User: The target is a MerR-family DNA-binding transcriptional regulator from Desulfovibrionaceae, possibly just one domain of it.

Target sequence: MSRTYRIGQVARKLDVNTSVLRYWETEFPQIHPIRTRSGQRLYTEEHIKTLRMIQYLVYDEGLTIEGARKRLRERSQLQPIKEKIDAEQSAHVQTRALKLQIIDELLDMKRILEGKK

Starting antibody Fv, numbered sequentially along each chain: VH: EVQLVESGGGLVQPGGSLRLSCAASGFTLSRYWMHWVRQAPGKGLEWVASIRSRYGFTYYADSVKGRFTISADTSKNTAYLQMNSLRAEDTAVYYCARGLRGESPHGYNTLAYWGQGTLVTVSS VL: DIQMTQSPSSLSASVGDRVTITCRASQSIDDRLAWYQQKPGKAPKLLIYSARYLGSGVPSRFSGSRSGTDFTLTISSLQPEDFATYYCQQYLSPSTPWTFGQGTKVEIK

Model: Nothing here is measured; every structure and every effect on binding is a model's prediction.

User: Would heavy-chain G102->N with S104->T hurt the binder's grip on the target?

Model: Yes, it is predicted to weaken binding. In CDR-H3, the backbones of G102 and S104 hydrogen-bond to target N17 and Y59, respectively. The mutant cannot be placed reliably, perhaps because larger side chains disturb this close approach.

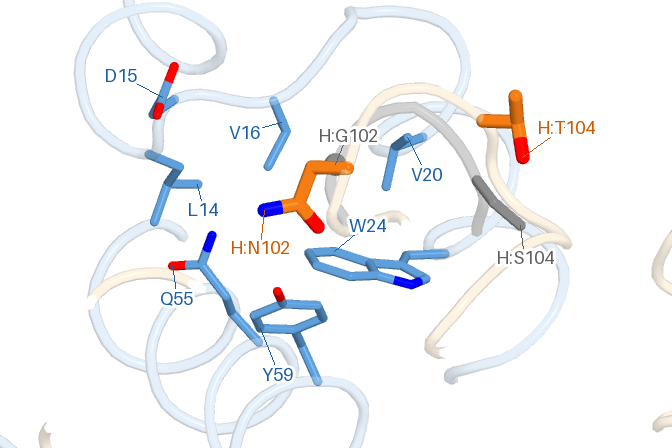
Heavy-chain G102->N and S104->T near target V20 and Y59, with old side chains gray, new ones orange and target residues blue. These views use one predicted model apiece and draw its polar contacts as dashes; the text goes by what most predictions agree on, which may be fewer bonds.

User: Is heavy-chain E103->N with H106->M worse at binding than the incumbent?

Model: Yes, far worse in the model. E103 only grazes target N17 and V20, while H106 rests against target Y23. Losing that ring contact may matter, but the mutant's placement is too uncertain to say.

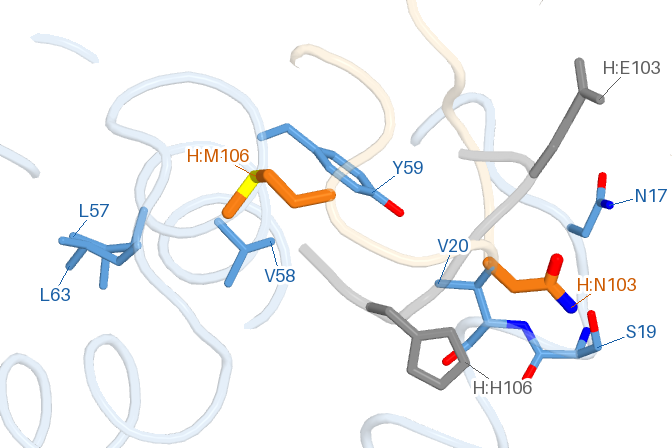
Heavy-chain E103->N and H106->M overlaid on the earlier pose, near target N17, V20 and Y59.

User: Does heavy-chain W33->Y with P105->V reduce the binder's hold?

Model: Yes, the predicted hold is greatly reduced. W33 in CDR-H1 hydrogen-bonds to the backbone of target Y59. P105 nestles against target V20 and Y23, and its backbone bonds to target W24. No dependable arrangement emerges for the mutant; tyrosine may misplace the donor, and valine lacks proline's rigidity.

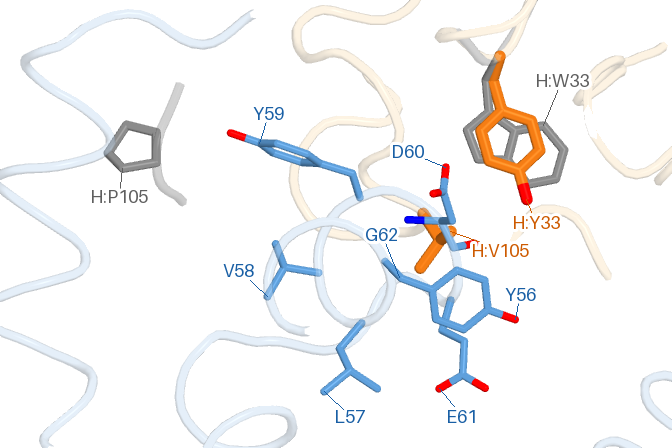
Heavy-chain W33->Y and P105->V overlaid on the earlier pose, near target Y59 and D60.

User: Rate heavy-chain S104->Y with G107->I as positive, negative or null for affinity.

Model: Strongly negative, by prediction. S104 bonds through its backbone to target Y59, and G107 skims target V58 and Y59. The new pose is uncertain, but both mutations add bulk where the loop probably has little room.

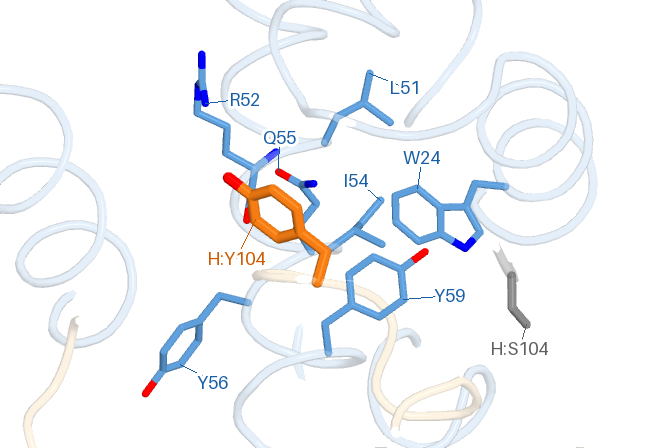
Heavy-chain S104->Y overlaid on the earlier pose, near target W24, Q55 and Y59.

User: Rate heavy-chain Y55->L with P105->N as a modification to binding.

Model: Very harmful, the model suggests. Y55 in CDR-H2 lies across target Y56, D60 and E88, and P105 meets target V20 and Y23. Both rings go and no clear pose remains, so either loss could be responsible.

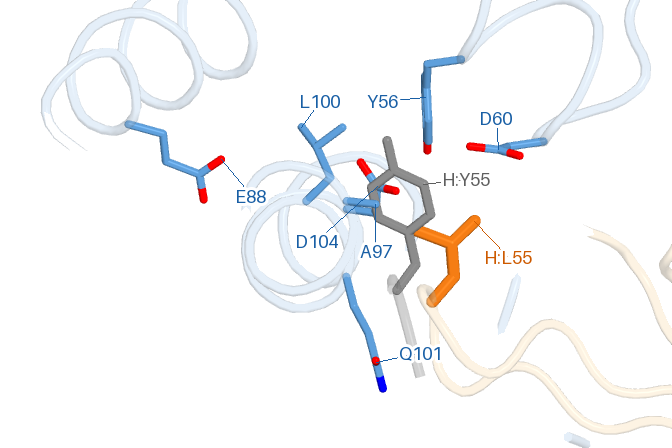
Heavy-chain Y55->L near target Y56, D60 and E88.

User: Would heavy-chain R31->N with light-chain S95->R hurt the grip?

Model: No, it is predicted to improve it, making this design the incumbent. Position 31 gives up its salt bridge to target D15, while light-chain 95, previously unengaged, reaches target E61, an acid that should suit arginine. The pose shifts: heavy-chain W33 gains a hydrogen bond to target D60, and CDR-H3 rearranges its backbone bonds. Neither mutation can be credited alone.

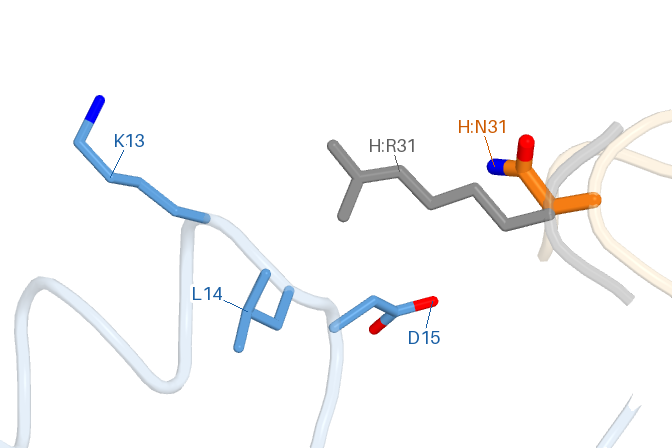
Heavy-chain R31->N near target K13, L14 and D15.

User: Is heavy-chain S30->R with Y32->H worse at binding than the incumbent?

Model: No, it is predicted to be better, and both mutations carry forward. S30 has no lasting contact, whereas the long, positive R30 forms a salt bridge with target E88 and hydrogen-bonds to target H92. H32 loses the tyrosine's hydrogen bond to target D15, but neighboring N31 picks one up. The extended reach plausibly helps, though it is not tested separately.

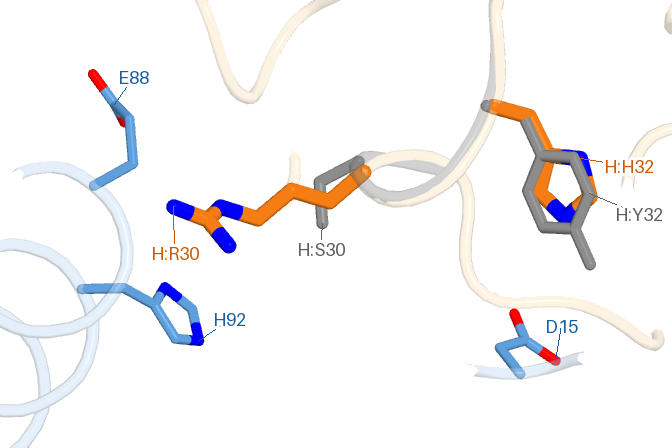
Heavy-chain S30->R and Y32->H near target D15, E88 and H92, with the old binder overlaid on the new pose.

User: Does heavy-chain W33->F with R54->Y reduce the hold?

Model: Yes, the computed hold is reduced. Phenylalanine lacks tryptophan's ring NH, and the hydrogen bonds to target Y59 and D60 disappear. R54 only brushes target E88 and Q89, and Y54 loses even that. The pose shifts and CDR-H2 sheds contacts, offset apparently too little by gains in CDR-H3.

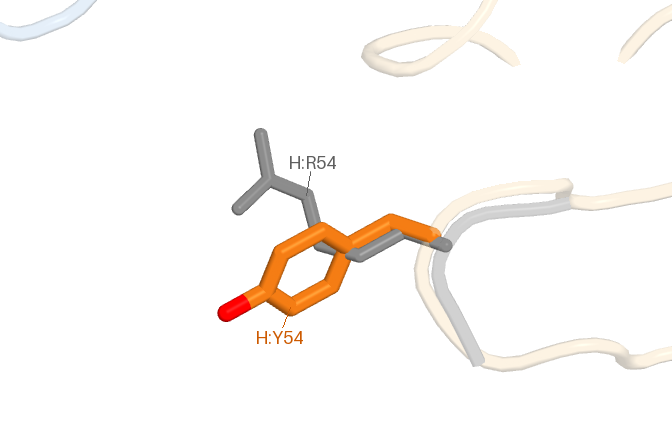
Heavy-chain R54->Y, with the old binder overlaid on the new pose and no target residue close enough to draw.

User: Rate heavy-chain R101->S with light-chain R32->K for affinity.

Model: Negative, according to the prediction. S101 still meets target Y59, but loses the salt bridge to target D15 and the bonds to the L14 and D15 backbone. Light-chain K32 keeps the charge but drops arginine's hydrogen bonds to the backbone of target G62 and L63, which may need its broader, forked tip.

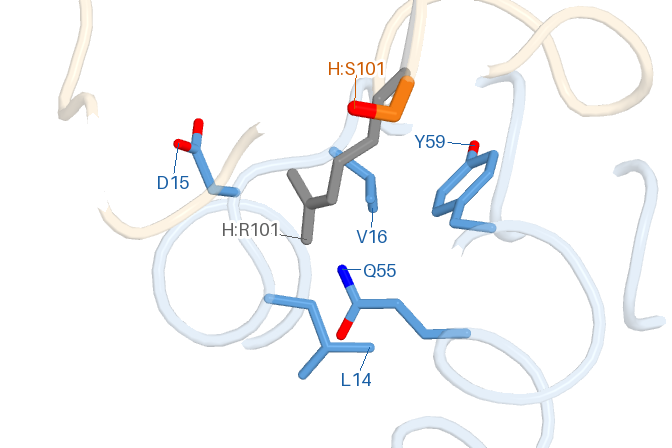
Heavy-chain R101->S near target L14, D15 and Y59.

User: Rate heavy-chain S104->D with light-chain R95->A as a modification to binding.

Model: Very harmful, as modelled. Position 104 grazes target V20 either way, light-chain 95 loses only faint contact with target D60 and E61, and heavy-chain N31 releases target D15. These changes hardly explain so large a drop. Making the binder more negative against an acidic surface may contribute.

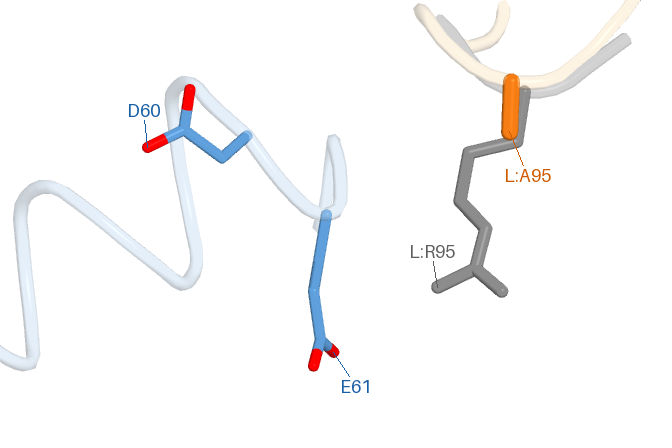
Light-chain R95->A near target D60 and E61.

User: Would heavy-chain R101->N with Y108->H hurt the grip?

Model: No, predicted binding holds about steady, and the incumbent stays. N101 keeps contact with target Y59 but lets go of L14 and D15, and H108 leaves target V58. Heavy-chain S104 and P105 regain backbone bonds to target Y59 and W24, possibly compensating. R101's salt bridge therefore looks dispensable here, casting more suspicion on the earlier light-chain R32->K.

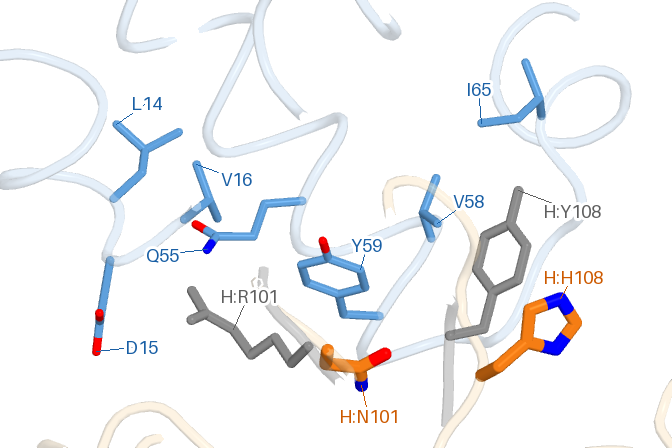
Heavy-chain R101->N and Y108->H near target D15, V58 and Y59.

User: Is heavy-chain Y55->W with G102->P worse at binding than the incumbent?

Model: Yes, the model makes it far worse. W55 keeps the tyrosine's contacts, adds target I85 and hydrogen-bonds to target D60. P102 touches target V16 and keeps the N17 bond, but loses the one to Y59, while heavy-chain E103 releases target N17. Proline has no backbone NH and restricts the loop, which may outweigh the added contact.

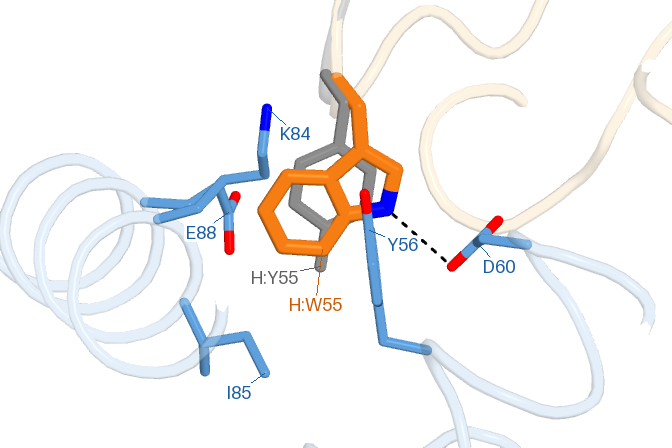
Heavy-chain Y55->W near target Y56, D60, K84, I85 and E88.

User: Does heavy-chain W33->R with G102->K reduce the hold?

Model: Yes, the expected hold falls sharply. W33 bonds to target Y59 and D60, and G102 to target N17 and Y59; the mutant has no trustworthy pose. Positive charge seems a poor substitute for their shapes, even near acids.

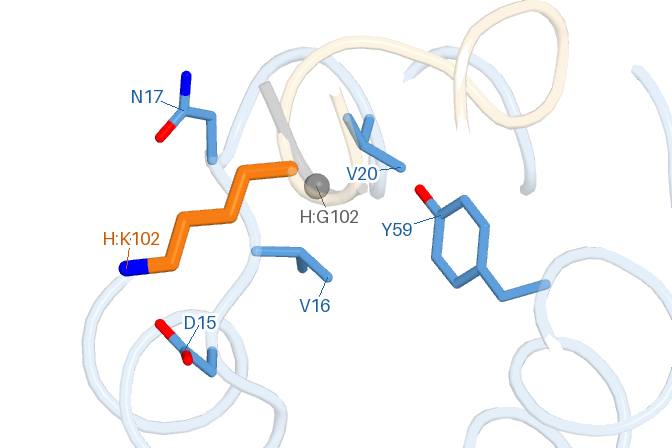
Heavy-chain G102->K overlaid on the earlier pose, near target D15, N17 and Y59.

User: Rate heavy-chain R54->K with light-chain L92->V for affinity.

Model: Most likely null in the model, so neither is kept. Position 54 loses its slight contact with target E88 and Q89, and light-chain 92 skims target G62 either way. Both are conservative changes at the rim, which probably explains the tolerance.

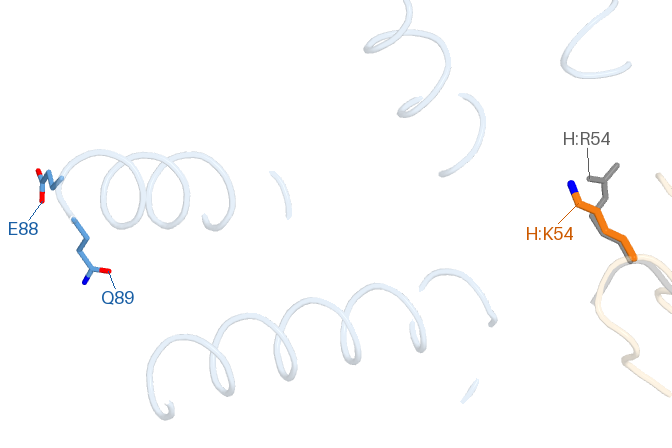
Heavy-chain R54->K near target E88 and Q89.

User: Rate heavy-chain R52->N with light-chain Y91->G as a modification to binding.

Model: Beneficial, by prediction, and this design becomes the incumbent. N52 replaces a salt bridge to target D60 with a hydrogen bond, and light-chain 91 has no stable target contact before or after. Heavy-chain W33 releases target D60, but S104 and P105 recover their backbone bonds to target Y59 and W24. The smaller side chains may let CDR-H3 settle, though their roles cannot be separated.

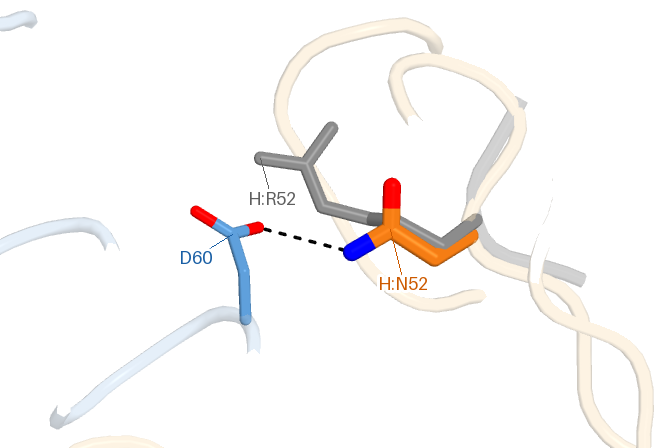
Heavy-chain R52->N beside target D60.

User: Would heavy-chain R101->K with P105->N hurt the grip?

Model: Yes, it is predicted to weaken binding greatly. R101 engages target L14, D15 and Y59, and P105 fits against target V20, Y23 and W24. The mutant cannot be positioned with confidence. Proline's loss is the likelier cause, since position 101 accepts asparagine in another design and every design replacing P105 fares far worse.

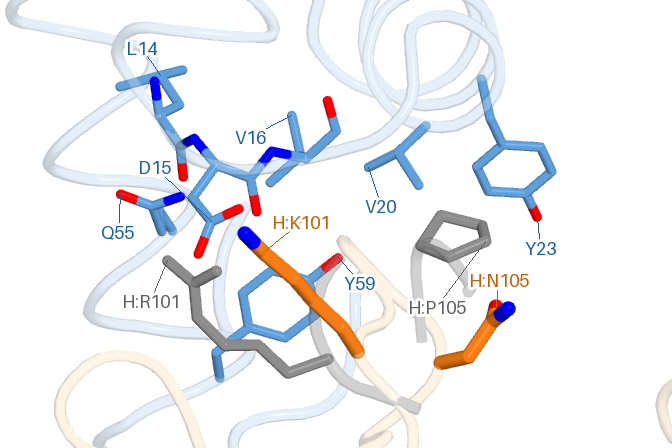
Heavy-chain R101->K and P105->N overlaid on the earlier pose, near target D15, V20 and Y23.

User: Which design is best overall?

Model: The incumbent, with heavy-chain S30->R, R31->N, Y32->H and R52->N, plus light-chain Y91->G and S95->R. It is predicted to bind far better than the start, with a confidently modelled interface.

Its sequence: VH: EVQLVESGGGLVQPGGSLRLSCAASGFTLRNHWMHWVRQAPGKGLEWVASINSRYGFTYYADSVKGRFTISADTSKNTAYLQMNSLRAEDTAVYYCARGLRGESPHGYNTLAYWGQGTLVTVSS VL: DIQMTQSPSSLSASVGDRVTITCRASQSIDDRLAWYQQKPGKAPKLLIYSARYLGSGVPSRFSGSRSGTDFTLTISSLQPEDFATYYCQQGLSPRTPWTFGQGTKVEIK

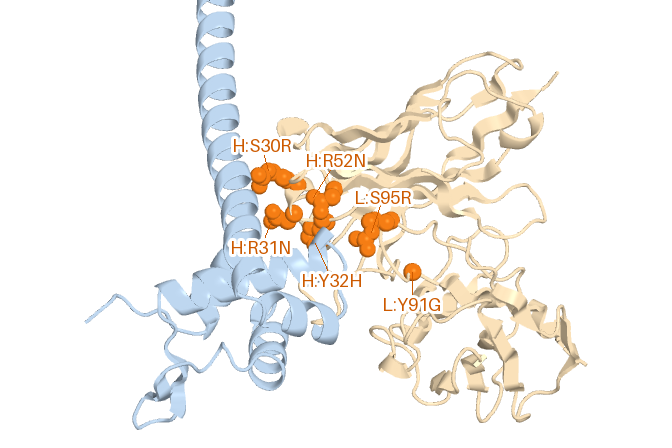
The final complex, with the target pale blue, the binder pale orange and side chains that differ from the start as orange spheres.

User: What does this target want from a binder?

Model: The predictions favor a close-fitting CDR-H3, with heavy-chain G102 and S104 offering backbone bonds to target N17 and Y59, P105 against target V20, Y23 and W24, and H106 beside Y23. They also favor heavy-chain W33 donating a hydrogen bond to the target Y59 backbone, heavy-chain Y55 across target Y56, D60, K84 and E88, and light-chain R32 at the backbone of target G62 and L63.

Around the target's acids, the preferred combination is heavy-chain R30 at E88, N31 and R101 at D15, N52 at D60, and light-chain R95 near E61. A neutral hydrogen bond can suffice, so not every acid needs a salt bridge.

The predictions argue against enlarging heavy-chain 102 or 104, replacing heavy-chain P105 or W33, or making the binding face more negative. Because every mutation comes paired with another, each single-position preference remains an inference.